Side-chain swaps in a nanobody designed against MgtE

The target was the magnesium transporter MgtE intracellular domain-containing protein.

Target sequence: MSGRYGNGSDPLAAISTSPEVLATLRLHLRTIEQSADTLQVHLASERAQGFVEALEVLKVLKPAELESLYLIMDDAAQARVTALLL

Starting nanobody, numbered sequentially along the chain: QVQLVESGGGLVRPGGSLRLSCAASGSIVSNMMMGWYRQAPGKQRELVARIFSTGLTSYADSVKGRFTISRDNAKNAVYLQMNSLKPEDTAVYYCNARSLRDALGEYWGQGTQVTVSS

Modelled complex:
């Protein structure tokens, strides 16, 4: 199993956008999930937030999709922080 | 489950400042994405500011540079410092908490009125 979306549960499944934007979103998510310490989680989260804010400014996604993306990124960040502290 | 109670709203002149508080009870919100939303009469509710569980923040363009969201995890609270207030900031302000890890997923406060008028 390759993690969060390899077993039929893809957090990005409801996001309708180009393959390039989806690939970039997945890269940001993977970077958060693989962070080595809490500083790197913070930095990866800031970069992911910047990308989602750009999608919002460019009106690439519906407001509900943007809200879901922010929540998905924050959940991944919190999960990684918890894992690093155990 | 989480209960959210907003306070700090009121009447202020243009250019003034207010600090909104959102006290959370029933559960710890430090692992939740928190936000302030507002709704003016006849308008849709809109995001004002978010604070993520990591401490990162995000703001609506209309409030950037004037409003600051913060959290105090020891007090289980979230704040919105509003400076340089304008009449268009007049609205009911709502606190929101969200988490993918909570079965209910989303909580709203009852709102606090902010009125900016000369």
């Amino acid at each position: 199993m390759s993690g969060r979306y390899g077993n039929g549960s893809d957090p990005l499944a409801a996001i309708s956008t180009s393959p390039e934007v989806l690939a970039t979103l997945r890269l940001h998510l993977r970077t958060i999930e693989q962070s080595a310490d809490t500083l790197q989680v913070h930095l990866a989260s800031e970069r992911a937030q910047g990308f989602v804010e750009a999608l919002e400014v460019l009106k690439v996604l519906k407001p509900a999709e943007l809200e879901s993306l922010y929540l998905i990124m924050d959940d991944a960040a919190q999960a990684r922080v918890t894992a690093l502290l155990l | 489950q989480v209960q959210l109670v907003e306070s700090g709203g009121g009447l202020v002149r243009p250019g003034g400042s207010l600090r909104l508080s959102c006290a959370a009870s029933g559960s710890i919100v430090s692992n939740m994405m928190m936000g302030w939303y507002r709704q003016a009469p006849g308008k849709q509710r809109e995001l004002v500011a978010r604070i993520f569980s990591t401490g990162l923040t995000s703001y609506a363009d209309s409030v950037k540079g004037r409003f600051t969201i913060s959290r105090d995890n020891a007090k289980n609270a979230v704040y919105l410092q509003m400076n340089s207030l304008k009449p268009e900031d007049t609205a009911v302000y709502y606190c929101n908490a969200r988490s993918l890890r909570d079965a209910l997923g989303e909580y709203w406060g009852q709102g606090t009125q902010v009125t900016v008028s000369s």

All structures and outcomes described here were computed from predicted interfaces, and none was measured.

Round 1 combined S58L and R98K in the nanobody. S58, in CDR2, had hydrogen-bonded to target E53, while R98, in CDR3, had formed a salt bridge with target E67 and rested against L71. For this variant, the predicted strength of binding shrank sharply, and the starting sequence remained the working design. The variant could not be placed reliably on the target. Leucine cannot hydrogen-bond to a carboxylate and lysine has a shorter reach than arginine, but their effects were not separated.

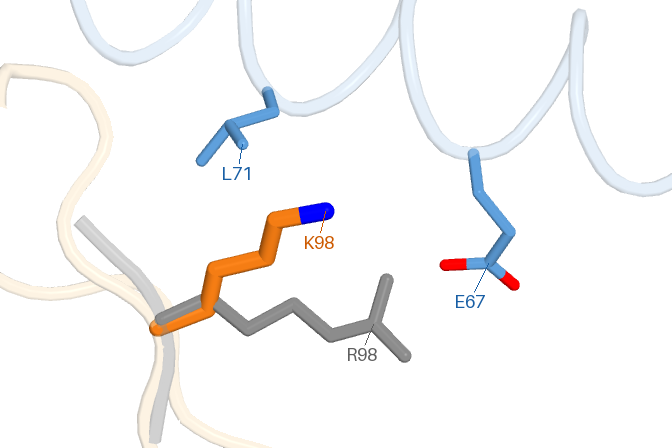
R98K near target E67 and L71, with the variant laid onto the earlier pose, the old side chain gray, the new one orange and target residues blue. Dashes in these pictures mark polar contacts in a single prediction; the description keeps to bonds found in a majority of the models.

Round 2 made N31D, F52G and R101K. N31 (CDR1) had touched target Q78, F52 (CDR2) had lain against target Q49, Y70 and D74, and R101 (CDR3) had paired with target D75 and touched A79. The variant was predicted to lose affinity and was dropped. Its position on the target was uncertain. Removing a ring and adding negative charge near an acidic surface were both plausible causes.

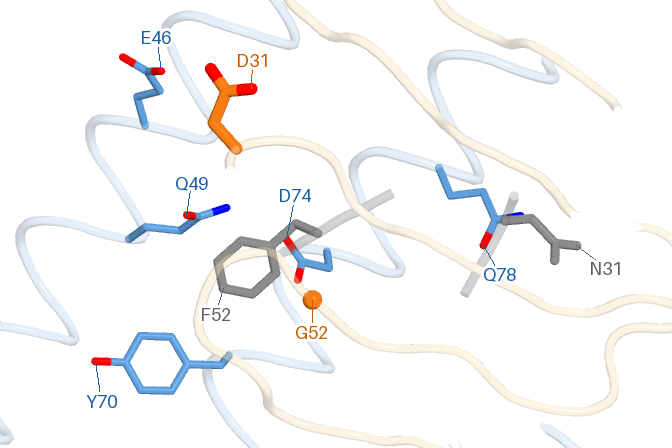
F52G and N31D with target E46, Q49, Y70, D74 and Q78.

Round 3 brought together S53T and L56G in CDR2 and E106D in CDR3. S53 had hydrogen-bonded to target D74 and Q78, L56 had rested on target H42, S45 and E46, and E106 had made no lasting contact. The computed verdict was a gain, and all three swaps entered the working design. T53 kept the backbone and side-chain bonds to D74 and packed against D74 and Q78, perhaps helped by its extra methyl group. G56 only grazed E46 and Q49, and D106 stayed clear of the target. Nanobody K64 gained a salt bridge with target E53, while nanobody T57 lost its backbone bond to Q49. No single swap could be credited.

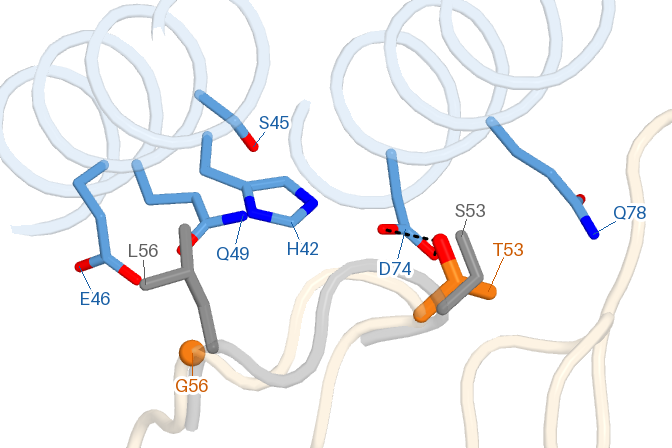
S53T and L56G with target H42, S45, E46, Q49, D74 and Q78.

Round 4 tested R50Q in CDR2, where the arginine had bridged target E56 and E67 and leaned on Y70. Predicted binding became much weaker, and R50 stayed. No dependable pose emerged. Glutamine is polar but shorter and uncharged, so the loss suggested that these glutamates needed a long, positive partner.

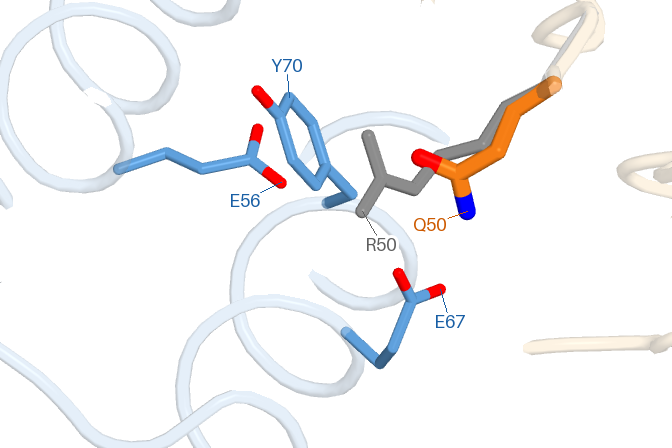
R50Q laid onto the earlier pose, with target E56, E67 and Y70.

Round 5 made L100V in CDR3, where the leucine had nestled against target L71, I72 and D75. This variant was expected to lose affinity and was set aside. Valine still touched L71 and D75 but no longer I72, and nanobody N31 lost a hydrogen bond to target Q78. The shorter side chain probably covered the hydrophobic patch less fully.

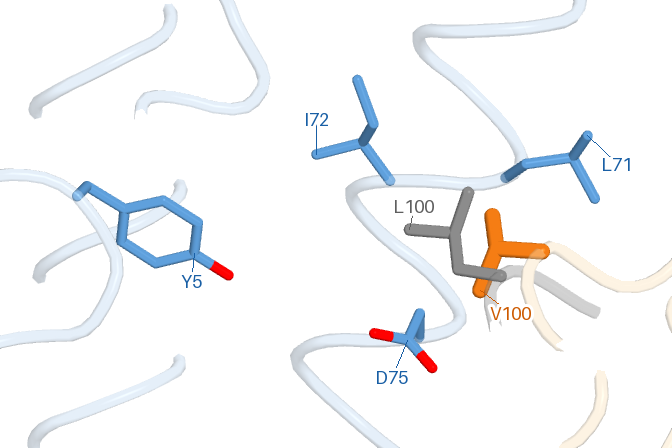
L100V with target Y5, L71, I72 and D75.

Round 6 introduced M33K in CDR1, at a methionine that had packed against target Y70 and L71. The prediction was a large loss, so M33 was retained. The model found no convincing placement. Although acidic target residues lay nearby, burying a charge against a ring and a leucine was likely to be costly.

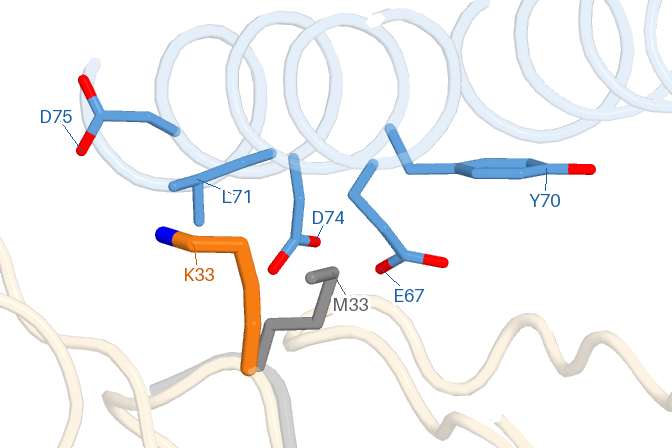
M33K laid onto the earlier pose, with target E67, Y70, L71, D74 and D75.

Round 7 took N31D alone. In the working design, N31 had hydrogen-bonded to target Q78 through both backbone and side chain. The modelled strength of binding fell steeply, and the swap was discarded. The pose was again unreliable. Aspartate has nearly the shape of asparagine, but it lacks the amide donor and may have been repelled by target D74 and D75.

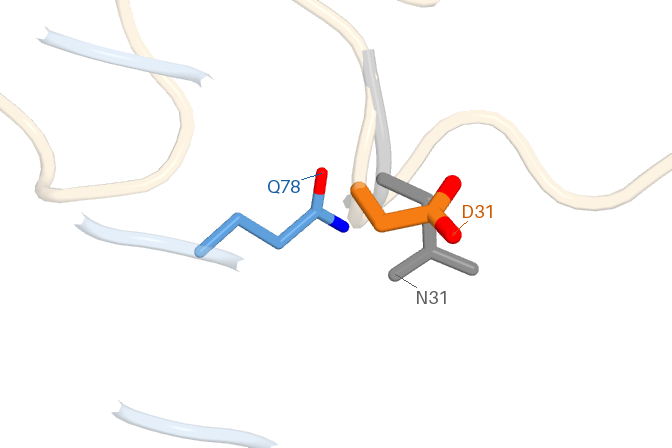
N31D laid onto the earlier pose, with target Q78.

Round 8 paired F52Y with T54L, both in CDR2. F52 had contacted target Q49, Y70 and D74, and T54 had touched target H42. The variant was predicted to keep about the same affinity, and the working design was unchanged. Y52 held the same three partners, and L54 added target A77 and V81 to H42. However, the nanobody lost the bond from N31 to Q78 and the bridge from K64 to E53, which may have offset the extra packing.

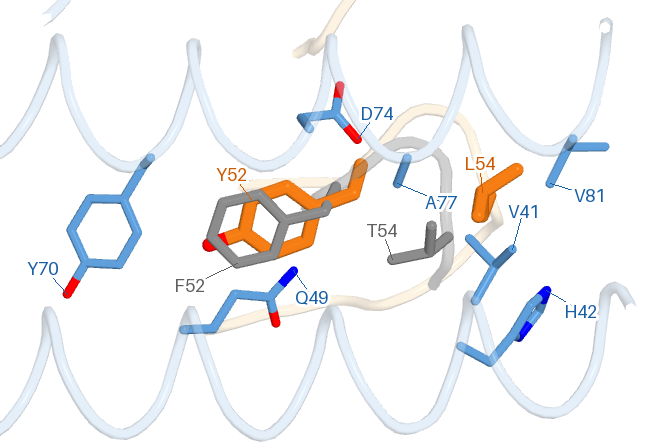
T54L and F52Y with target V41, H42, Q49, Y70, D74, A77 and V81.

Round 9 combined F52N with S99I, replacing the ring that lay on target Q49, Y70 and D74 and a CDR3 serine that had only brushed target L71. The computed result was a heavy loss, and neither swap was kept. No trustworthy complex was obtained. The missing ring was a likely cause, though the bulkier isoleucine could have contributed.

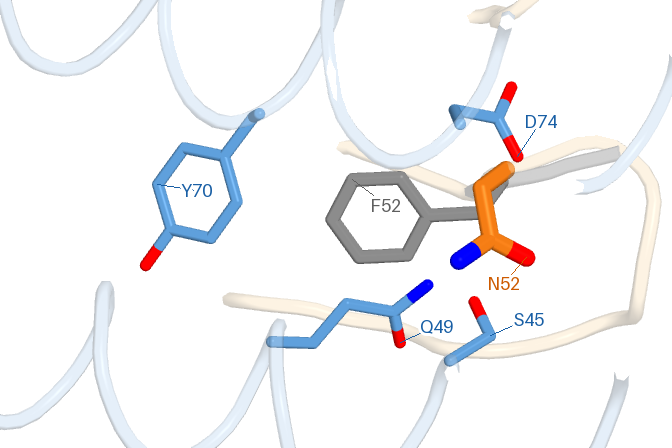
F52N laid onto the earlier pose, with target S45, Q49, Y70 and D74.

Round 10 made I28A in CDR1 and S58R. I28 had no regular target partner, and S58 by then only skimmed target E56 and Y70. Predicted binding grew stronger, and both swaps were carried forward. R58 formed salt bridges with target E46 and E53, hydrogen-bonded to the E46 backbone and lay along Q49. Nanobody N31 gained packing against target Q78, and T53 a hydrogen bond to it. A28 remained out of contact, so a long cation reaching the glutamates was the likelier explanation, although it was not tested alone.

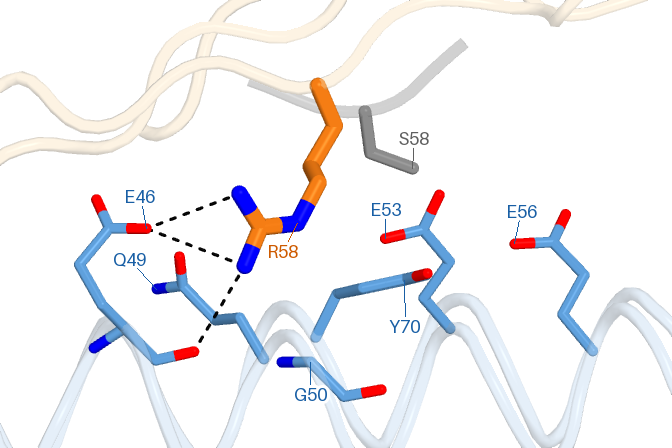
S58R with target E46, Q49, G50, E53, E56 and Y70.

Round 11 tested D102L, at a CDR3 aspartate with no persistent target contact. The variant was expected to lose much of its affinity, and D102 stayed. Leucine found no partner either, but two hydrogen bonds disappeared, from framework Y37 to target E67 and from nanobody T53 to target Q78. Direct contacts did not explain the result; the aspartate may have helped to shape the loop.

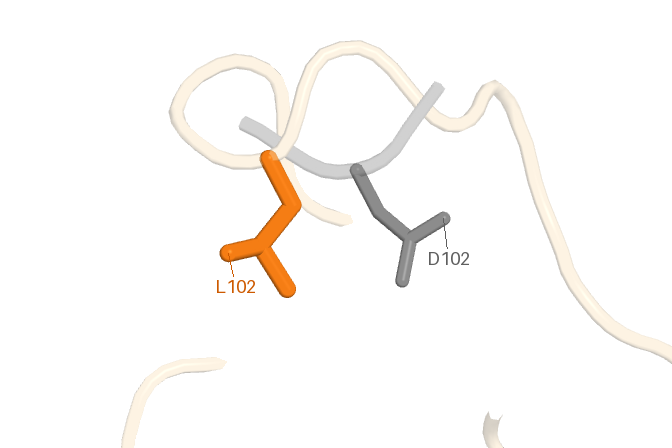
D102L, with no target residue close enough to be drawn.

Round 12 combined R50Y and R58H. R50 had paired with target E67 and touched Y70, while R58 had engaged target E46, Q49 and E53. The calculation returned a large loss, and both arginines were retained. The variant had no well-defined pose. Tyrosine is neutral and histidine mostly so, which presumably left the glutamates without counter-charges.

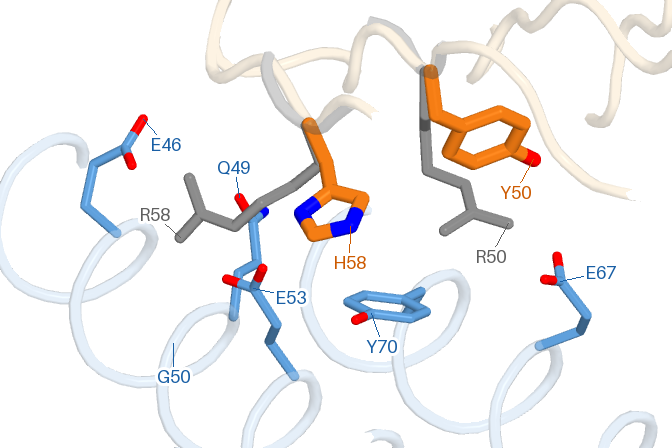
R58H and R50Y laid onto the earlier pose, with target E46, Q49, G50, E53, E67 and Y70.

Round 13 made G56A, at a glycine that had made only glancing contact with target E46. The predicted strength of binding dropped greatly, and the glycine was kept. The nanobody adopted a different pose, in which A56 had no steady partner. The loop may have come to depend on glycine's backbone freedom, but the starting design had accommodated leucine here, so size alone was no explanation.

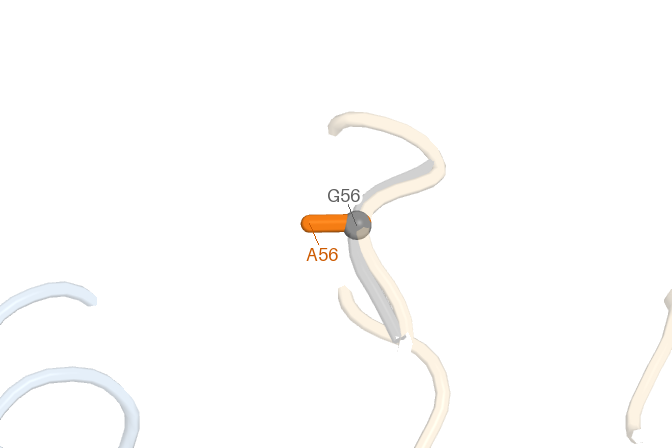
G56A, with the earlier nanobody laid onto the new pose and no target residue close enough to be drawn.

Round 14 tried F52I, again replacing the ring against target Q49, Y70 and D74. This variant was predicted to lose a great deal of affinity and was rejected. It could not be docked with confidence. Isoleucine is hydrophobic but branched, which suggested that the site needed the flat face shared by phenylalanine and tyrosine.

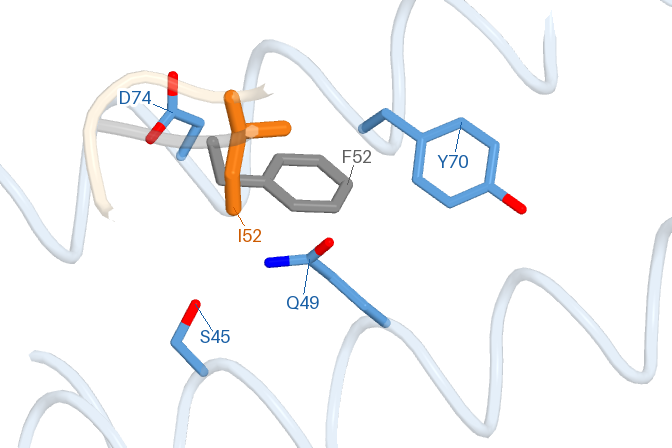
F52I with target S45, Q49, Y70 and D74.

Round 15 introduced L104P, at a CDR3 leucine that had not consistently touched the target. The modelled verdict was a gain, and P104 joined the working design. Proline made no steady contact either, and target Q78 lost its packing with nanobody N31 and its hydrogen bond with T53. The contacts did not account for the gain. Proline restricts the backbone and may have steadied CDR3 in a useful shape.

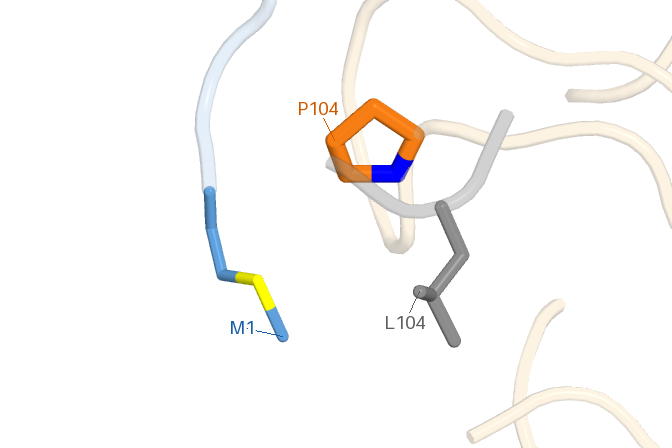
L104P near target M1, with the earlier nanobody laid onto the new pose.

Round 16 took F52N on its own, with F52 still resting on target Q49, Y70 and D74. Computed binding weakened markedly, and the phenylalanine remained. N52 touched only D74, having lost Q49 and Y70. The small amide apparently could not span the surface that a ring covered.

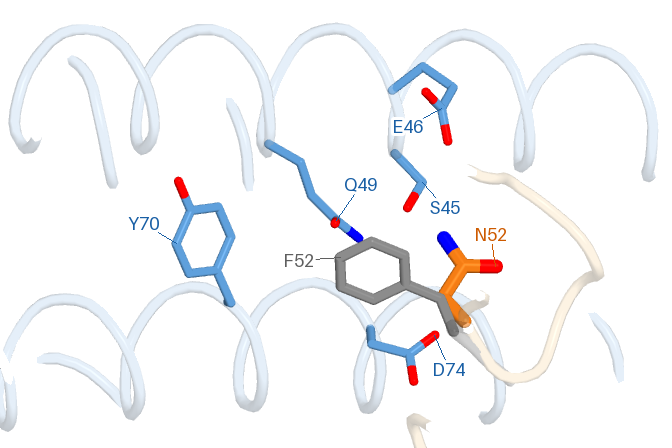
F52N with target S45, E46, Q49, Y70 and D74.

Round 17 combined R58T, R98K and R101K. R58 had by then shifted to bridge target E53 and E56, and both hydrogen-bonded to and packed against Y70. R98 had engaged target E67 and L71, and R101 target D75. The variant was expected to lose affinity and was not adopted. Both lysines kept their salt bridges, and nanobody R50 gained contacts with E56 and Y70, but T58 scarcely reached E53 and Y70. The lost bridges at position 58 were the most visible cause, though the lysines could have shared the blame.

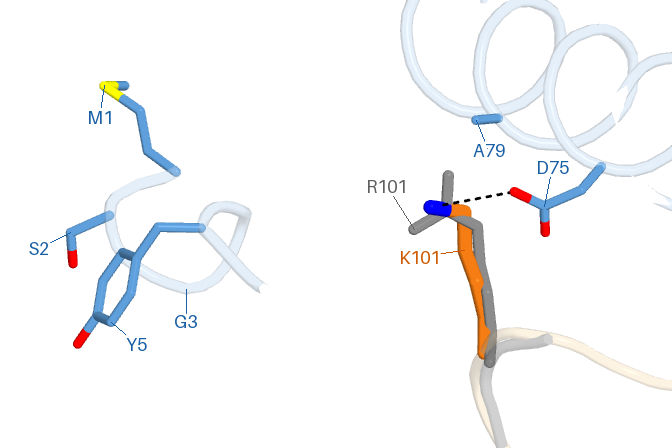
R101K with target M1, S2, G3, Y5, D75 and A79.

Round 18 paired T53S with P104G. T53 had hydrogen-bonded to target D74 and packed against D74 and Q78, while P104 had no steady partner. The predicted verdict was a loss, and the working design stood. S53 kept the bonds to D74 and exchanged its packing for a hydrogen bond to Q78, which nanobody N31 also packed against. G104 stayed out of contact. The missing methyl group, a looser CDR3 or both may have been responsible.

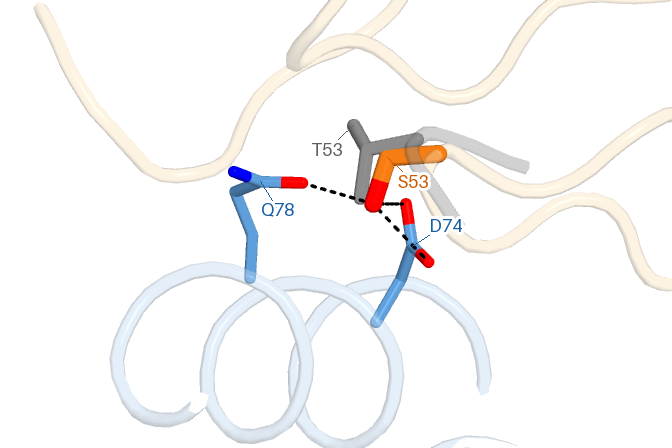
T53S with target D74 and Q78.

The best design overall was that of round 15, carrying I28A, S53T, L56G, S58R, L104P and E106D. Its interface was modelled with confidence, and it was predicted to bind far better than the start.

Final nanobody: QVQLVESGGGLVRPGGSLRLSCAASGSAVSNMMMGWYRQAPGKQRELVARIFTTGGTRYADSVKGRFTISRDNAKNAVYLQMNSLKPEDTAVYYCNARSLRDAPGDYWGQGTQVTVSS

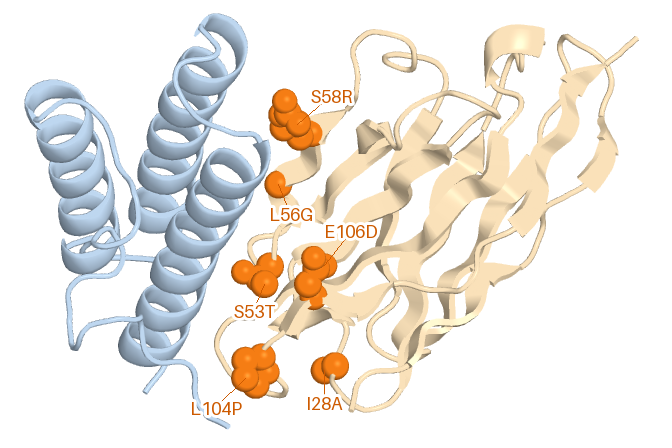
The final complex, with the target pale blue, the nanobody pale orange and side chains that differ from the start as orange spheres.

Overall, the predictions favored a binder that covered the target's hydrophobic patch and met the surrounding acidic residues with positive charges. Nanobody M33 lay on target Y70 and L71, and L100 on target Y5, L71, I72 and D75, and both positions favored a long nonpolar side chain. Position 52 needed an aromatic ring against target Q49, Y70 and D74. Arginine suited nanobody positions 50 and 98 opposite target E67, 58 opposite E53 and E56, and 101 opposite D75. Lysine could make the bridges at 98 and 101 but appeared only in variants with weaker predicted binding. Neutral hydrogen-bonding residues completed the interface, with nanobody N31 facing target Q78, Y37 facing E67 and T53 facing D74.

The predictions also favored G56, D102 and P104, which made little or no contact and may have acted through loop shape. They argued against a negative charge at 31, a positive charge at 33, a shorter side chain at 100, loss of the ring at 52 and removal of the arginines from CDR2.